# A nanobody against a Parcubacteria Gcp-like domain

The binder covers a β-strand and the neighbouring helix face of a Gcp-like domain-containing protein from the Parcubacteria group. This surface offers exposed backbone, aromatic and aliphatic side chains, and some charge. The structures and binding outcomes here are computed estimates, and none has been measured.

Target sequence: MYLVIDVTTENPQLILYQSKKMIATYSWSGISDLSEKLLVEIDKFLAVNKIKLADVKKFRAKTNPRFMMTSNIVKTTVSILKWANG

Starting nanobody (VHH) sequence: QVQLQESGGGLEQPGGSLRLSCATSGVDVRYTDNGWYRQAPGKQRELVATFRRSGRLEYADFVEGRFTISRDNAKNTVYLQMNGLRPEDTAVYYCHATLDIDGGSSSITYWGQGTQVTVSS

Predicted structure:
């Protein structure tokens, strides 16, 4: 499975791919507290779908240079997830 | 685990008809917004029709009364009846189901794998 974390707009979303096909998208409102919420929302999305973090083989950030702080939060989160998944 | 499986695509002539089915498991279609998107080669996905959980039906302008969305709650299945097919209707058709979670503060959309519709000129 492949997870894209998309923060290019003010409505963050997670996009789950399986075998190169988009199978689910997940969105929530509120980009202002992303540093606190992002890992929580990822955990919720995976849990609702009964997906273990270990089942997600790839992570990607989609960022917007206009939202510098948000972009940095997501890039850091992706790095943490890659490290934790090994 | 929520799964959506489209069927009923195929090759048709202009003016022909097809009925697409979206068999759904893992969620009750009565409590979701359901719909159909299509994607032609080199284009973005575009909305075709929506069956709101309220019962409201919505269609894209290009449908022009040719397509009808319906839902069979007993079979947990959503349909798209496509009449008056045109070559420009050629696309992969995806069904989707959208649920709210956390009291509506977030939402999940599940997507089918797609069914090819080809209308030859």
């Amino acid at each position: 499975m492949y997870l894209v974390i998309d923060v290019t707009t003010e409505n963050p979303q997670l996009i789950l791919y399986q075998s190169k096909k988009m199978i689910a998208t997940y969105s929530w409102s509120g980009i202002s507290d992303l540093s606190e919420k992002l890992l929580v929302e990822i955990d919720k999305f995976l849990a609702v779908n009964k997906i273990k973090l270990a089942d997600v083989k790839k992570f990607r950030a989609k960022t917007n240079p206009r939202f510098m702080m948000t972009s940095n939060i997501v890039k850091t989160t992706v790095s943490i997830l890659k490290w934790a998944n090994g | 685990q929520v799964q959506l499986q489209e069927s009923g695509g195929g090759l048709e002539q202009p003016g022909g008809s097809l009925r697409l089915s979206c068999a759904t498991s893992g969620v009750d279609v009565r409590y979701t917004d359901n719909g159909w998107y299509r994607q032609a080669p080199g284009k973005q996905r575009e909305l075709v029709a929506t069956f709101r959980r309220s019962g409201r039906l919505e269609y894209a302008d290009f449908v022009e009364g040719r397509f009808t969305i319906s839902r069979d709650n007993a079979k947990n299945t959503v349909y798209l009846q496509m009449n008056g097919l045109r070559p420009e209707d050629t696309a992969v058709y995806y069904c989707h189901a959208t649920l709210d979670i956390d009291g509506g503060s977030s939402s999940i959309t599940y997507w089918g794998q797609g069914t090819q519709v080809t209308v030859s000129s």

Numbering is sequential along each chain rather than by an antibody scheme, and all mutations are in the binder. Its CDR3 runs along the target strand, with S107, T109 and framework W111 pairing backbone to backbone with target S27, T25 and I23. The starting design is the current lead until a variant outperforms it.

## CDR3 between strand and helix

The first variant combines I101→P, S107→K, I108→R and Y110→L, and is predicted to be severely damaging. No reliable pose emerges. Both isoleucines originally rest against target Y26, with I108 also reaching F45, so placing a charged arginine in that hydrophobic patch is one plausible cause.

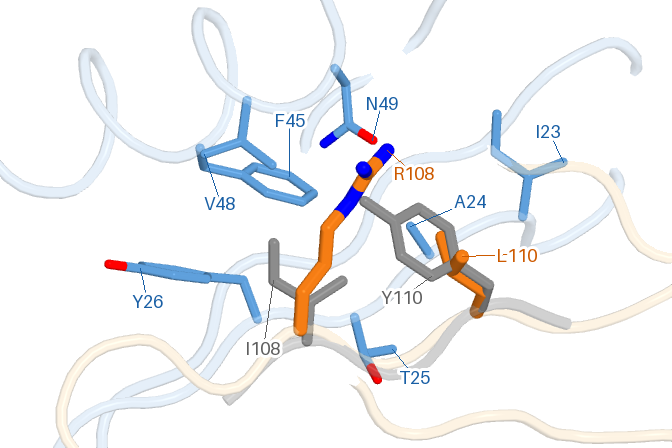
I108→R and Y110→L overlaid on the earlier pose near target Y26, F45 and N49, with old side chains gray, new ones orange and target residues blue. Each close-up shows one of several predicted models, with close polar atoms joined by dashes; some don't hold up in repeat predictions, and the text doesn't count them.

Together, D102→E, S106→W, T109→H and Y110→Q bring a large predicted loss, again without a dependable pose. In the current lead, D102 forms a salt bridge with target K44, while S106 and Y110 hydrogen-bond to target Y26 and N49. Tryptophan may crowd the serine's site, but no single mutation can be blamed.

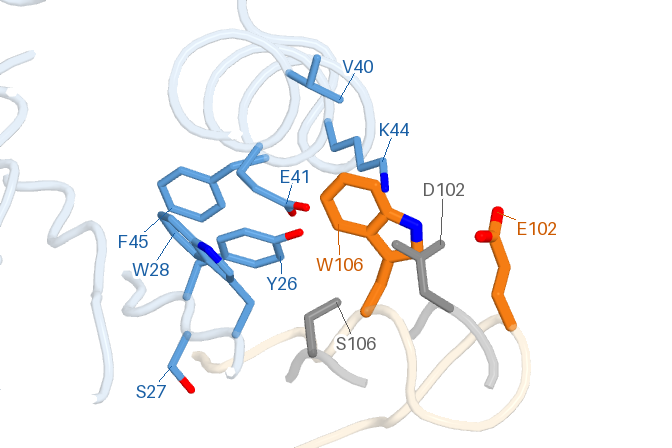
S106→W and D102→E overlaid on the earlier pose near target Y26, E41 and K44.

Pairing I108→V with Y110→V is expected to hurt badly, and the binder cannot be placed with confidence. Valine at 110 has neither the ring that covers target A24 nor the hydroxyl available to bond with N49.

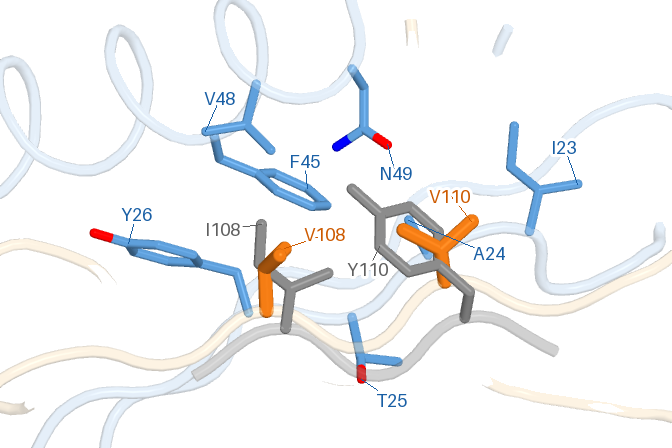
I108→V and Y110→V beside target A24, F45 and N49.

I108→V with Y110→W is predicted to boost binding, and this variant becomes the current lead. V108 sits against target F45 and V48 instead of Y26 and F45, while W110 keeps a hydrogen bond to N49. Only position 110 differs from the previous variant, which suggests that this site suits a large ring able to donate a hydrogen bond.

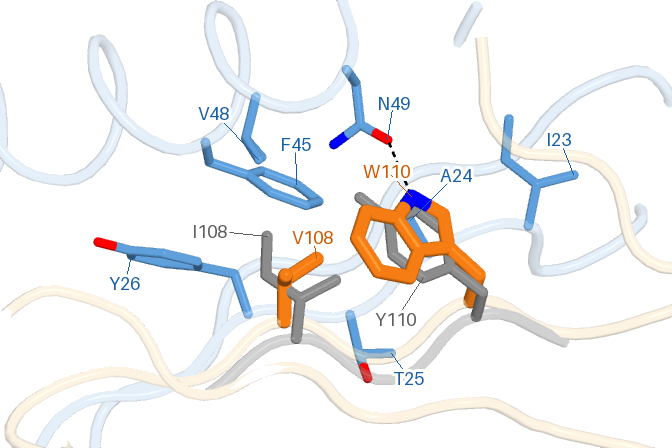
I108→V and Y110→W beside target F45, V48 and N49.

## The CDR3 tip and its flanks

S105→A with S106→K gives a predicted loss. Position 105 still only grazes the target. K106 extends beyond target Y26 to W28 and forms a salt bridge with E41, but also approaches the positive K44. Meanwhile binder D102 loses its bridge to K44 and V108 slips off F45, changes that may outweigh the new ion pair.

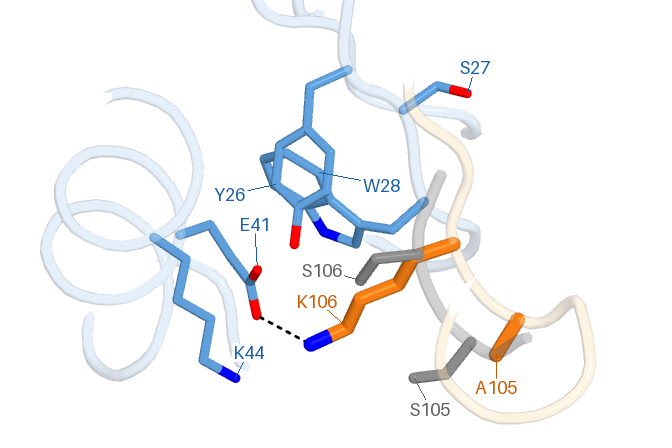
S106→K and S105→A near target Y26, W28, E41 and K44.

A variant carrying D102→L, S105→T, S106→G and T109→L is predicted to diminish binding. L102 cannot replace the salt bridge to target K44, and G106 gives up the serine's packing against Y26. L109 still pairs with target T25 through its backbone. New contacts from binder Q1 and G26 apparently fail to compensate.

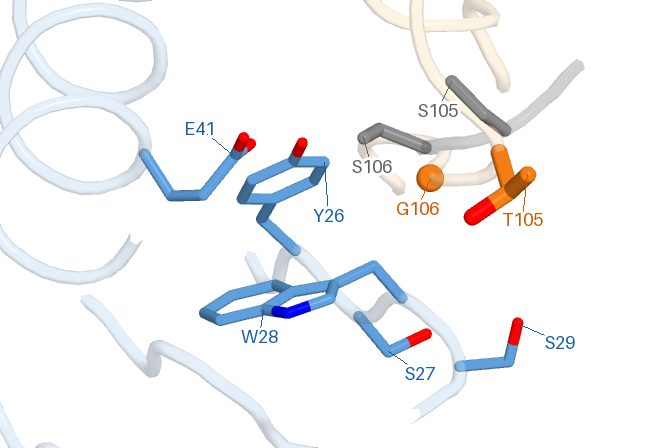
S106→G and S105→T near target Y26, W28 and S29.

D28→T in CDR1 plus W110→Y is predicted to be tolerated, with no clear change, so the current lead stays. Binder position 28 has no lasting target contact either way. Y110 lies against target A24 and N49 and preserves the hydrogen bond to N49, suggesting that either aromatic residue can serve.

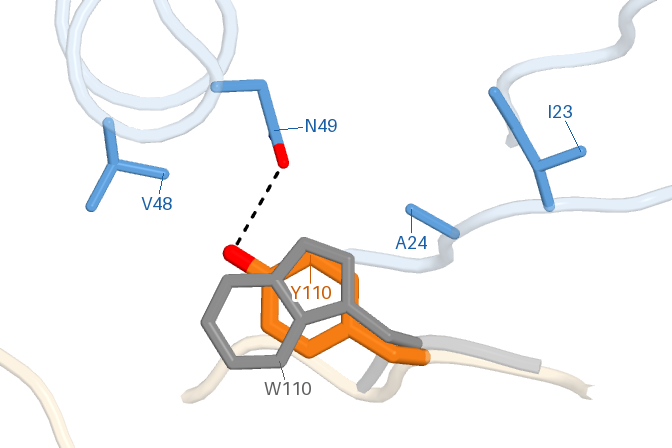
W110→Y beside target A24, V48 and N49.

For I101→Y with S106→P, the predicted loss is large and no trustworthy pose is found. Both original residues lean on target Y26. Proline restricts the backbone and tyrosine adds bulk, so either could disturb the loop's fit around that ring.

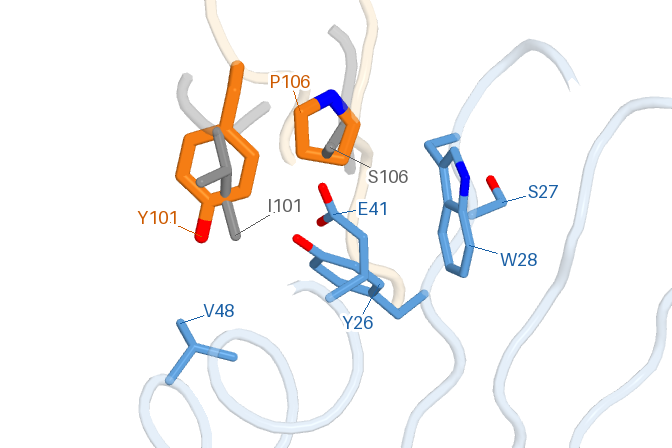
S106→P and I101→Y near target Y26 and W28.

The combination of T32→S, R53→K, I101→L and S105→R is predicted to be advantageous, and all four carry forward in the current lead. Positions 32 and 53, in CDR1 and CDR2, make no persistent target contact, and L101 keeps the packing on target Y26. Where S105 only brushed the strand, R105 forms a backbone hydrogen bond with target S29, and binder S106 now also reaches W28. Longer strand pairing may explain the gain, although no mutation is tested alone.

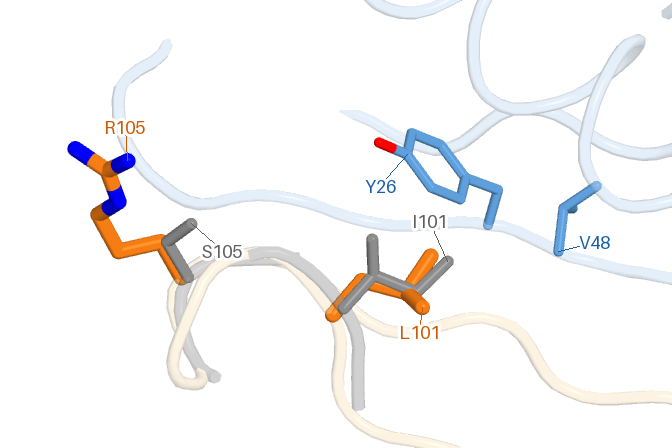
S105→R and I101→L with target Y26 and V48.

## The paired strand and the loop's support

V108→H with T109→A is expected to hurt. A109 retains the backbone bond to target T25, but H108 lies against Y26 and V48 rather than on F45 as the valine does. Binder D102 loses its salt bridge, and S107 its side-chain bond to target S27. A larger, more polar ring probably fits this hydrophobic spot poorly.

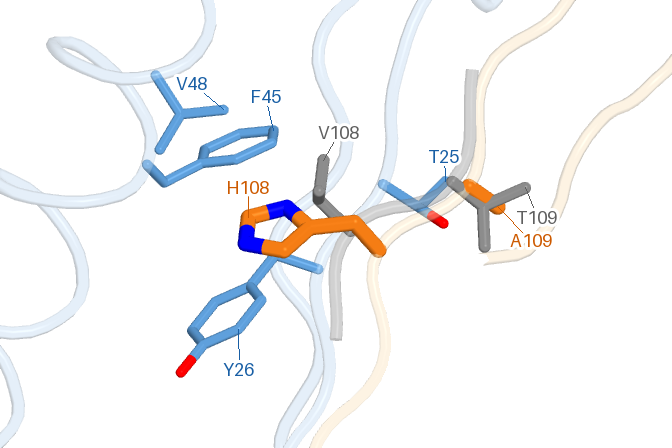
V108→H and T109→A near target T25, Y26, F45 and V48.

N34→A in CDR1 and L99→V in CDR3 yield a predicted gain and join the current lead. Neither position holds a stable target contact before or after, so the contacts do not explain the result. The smaller side chains might help CDR3 settle against the nanobody's body.

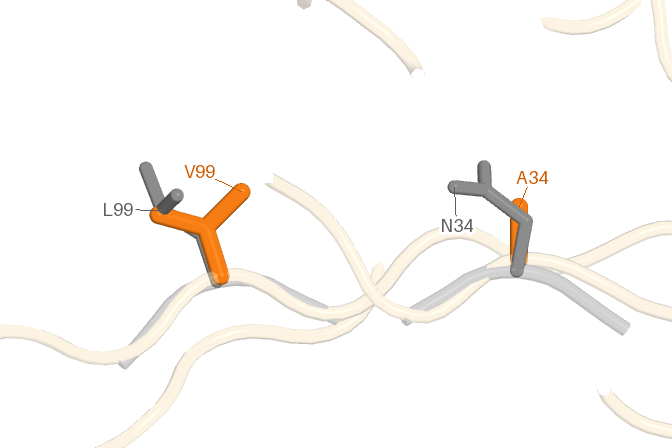
N34→A and L99→V, with no target residue close enough to be drawn.

S107→G together with V108→T is predicted to diminish binding sharply. G107 keeps the backbone bond to target S27 but loses the side-chain one. Threonine resembles valine in shape, yet T108 only skims the target where V108 nestles against F45 and V48, perhaps because its hydroxyl is costly to bury. Binder L101 also loses its packing on target Y26, and S106 its hydrogen bond there.

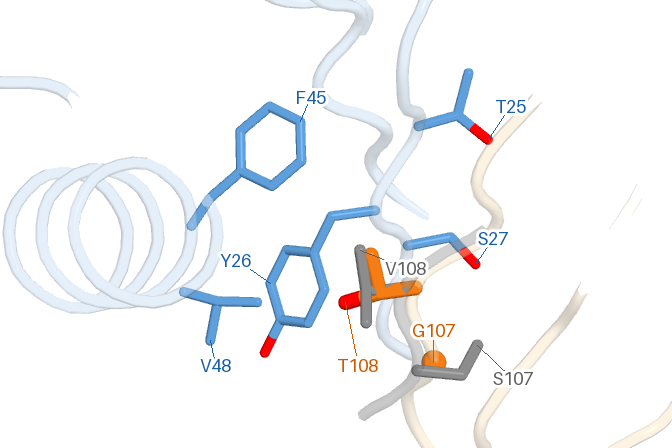
S107→G and V108→T near target Y26, S27, F45 and V48.

Introducing D102→G, S106→T, S107→T and T109→N is expected to be highly damaging, and leaves the pose unresolved. Glycine removes the charge that pairs with target K44. The threonines keep the hydroxyls used at target Y26 and S27, but their branching may not fit there.

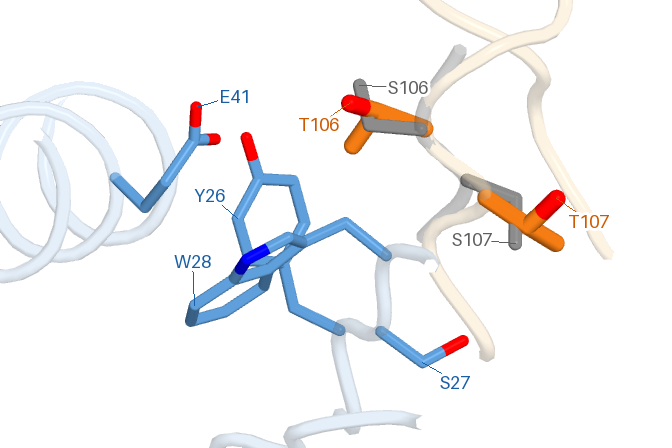
S106→T and S107→T near target Y26, S27 and W28.

## Around the target's aromatic residues

With L101→Y, R105→K, S106→M and S107→F, the result is a predicted loss. Y101 meets target V48 instead of Y26, and M106 spreads across Y26, K44, F45 and V48. However, K105 and F107 lose the backbone bonds to target S29 and S27, and the serines' hydroxyl bonds disappear too. Added hydrophobic contact seems a poor trade for strand pairing.

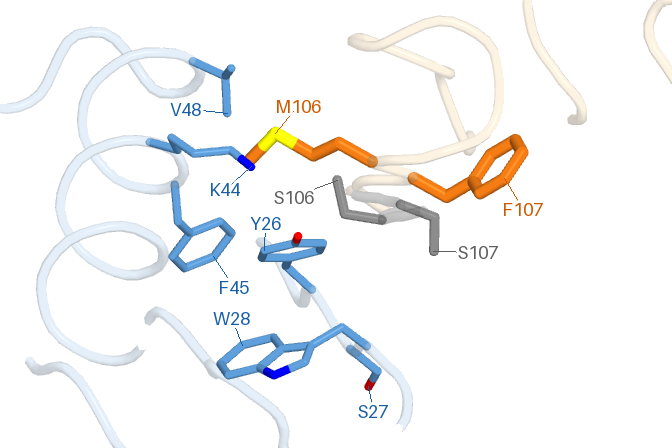
S106→M and S107→F near target Y26, S27, F45 and V48.

D102→V, R105→Q, S106→T and V108→L are together predicted to be very damaging. Q105 preserves backbone pairing with target S29, and L108 touches Y26 as well as F45 and V48. But V102 loses the salt bridge to K44, and T106 no longer hydrogen-bonds to Y26 or reaches W28. Binder L101 comes off Y26 and W110 off V48, which suggests that the extra bulk displaces neighbouring residues.

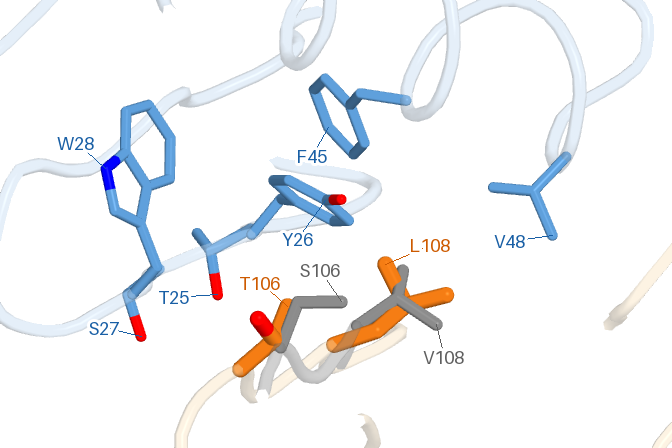
V108→L and S106→T near target Y26, W28, F45 and V48.

R105→Y with S106→K is predicted to weaken binding. Y105 forfeits the bonds to target S29. K106 trades the hydrogen bond to Y26 for a salt bridge with E41, close to the target's positive K37 and K44. As in the earlier K106 variant, binder V108 shifts from F45 to Y26, so repulsion and altered packing may offset the bridge.

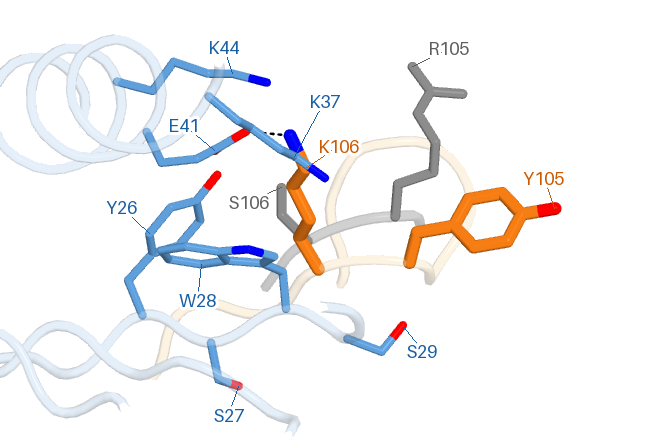
S106→K and R105→Y near target S29, K37, E41 and K44.

A large predicted loss follows L101→A, R105→H, S106→T and W110→G, with no credible pose. Alanine shortens the side chain resting on target Y26, and glycine removes the ring that contacts V48 and bonds to N49. Weakening both sites may contribute, though the four effects cannot be separated.

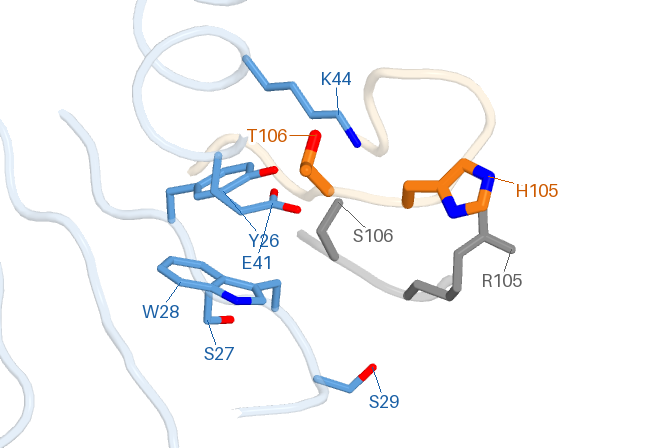
S106→T and R105→H overlaid on the earlier pose near target Y26, W28 and S29.

S106→R with S107→P is expected to hurt severely, and the binder's placement is uncertain. Proline lacks both the backbone NH and the hydroxyl that S107 can offer target S27. Arginine could also bring positive charge near target K37 and K44.

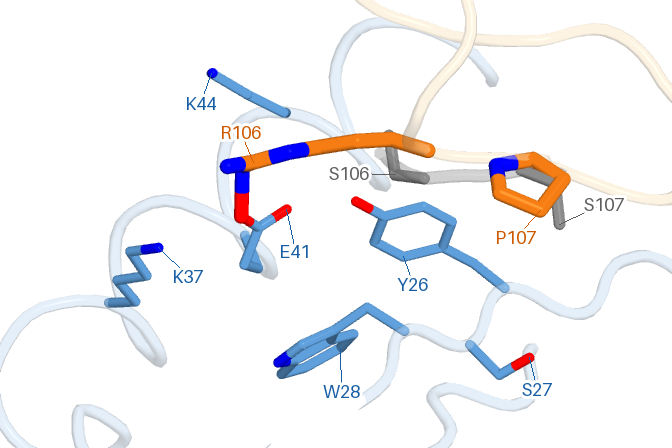
S106→R and S107→P near target S27, K37, E41 and K44.

## The whole interface

The best design overall is the N34→A, L99→V variant, which also carries T32→S, R53→K, I101→L, S105→R, I108→V and Y110→W. Its interface is modelled with confidence, and it is predicted to bind far better than the starting nanobody.

Final sequence: QVQLQESGGGLEQPGGSLRLSCATSGVDVRYSDAGWYRQAPGKQRELVATFRKSGRLEYADFVEGRFTISRDNAKNTVYLQMNGLRPEDTAVYYCHATVDLDGGRSSVTWWGQGTQVTVSS

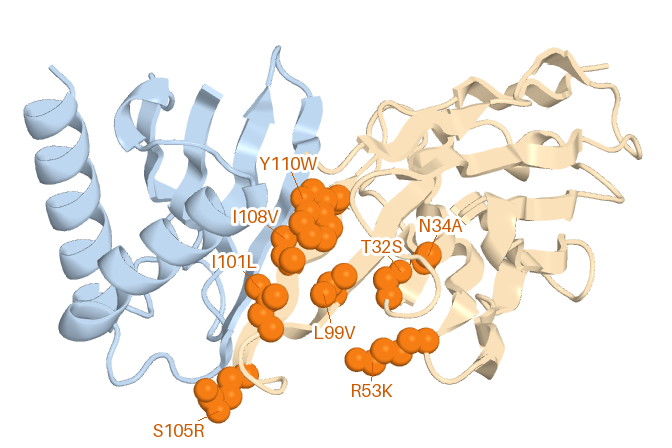
The final complex, with the target pale blue, the binder pale orange and side chains that differ from the start as orange spheres.

The predictions favor a binder that extends the target's β-sheet, with positions 105, 107, 109 and 111 pairing with target S29, S27, T25 and I23. Framework W111 also covers target M22 through A24, and Q113 rests on K21, though neither is varied here. Arginine at 105 accompanies the longer pairing, but glutamine can make the same backbone bond.

Among side chains, the predictions favor leucine or isoleucine at 101 against target Y26, compact valine at 108 against F45 and V48, and tryptophan or tyrosine at 110 to bond with N49. They also favor aspartate at 102 for target K44, despite nearby E41, and serines at 106 and 107 for Y26 and S27. Every variant replacing one of these three fares worse, although always alongside other mutations.

The changes to avoid, on these predictions, are proline in the paired strand, bulk or positive charge at 106, polar or larger residues at 108, and loss of the aromatic ring at 110.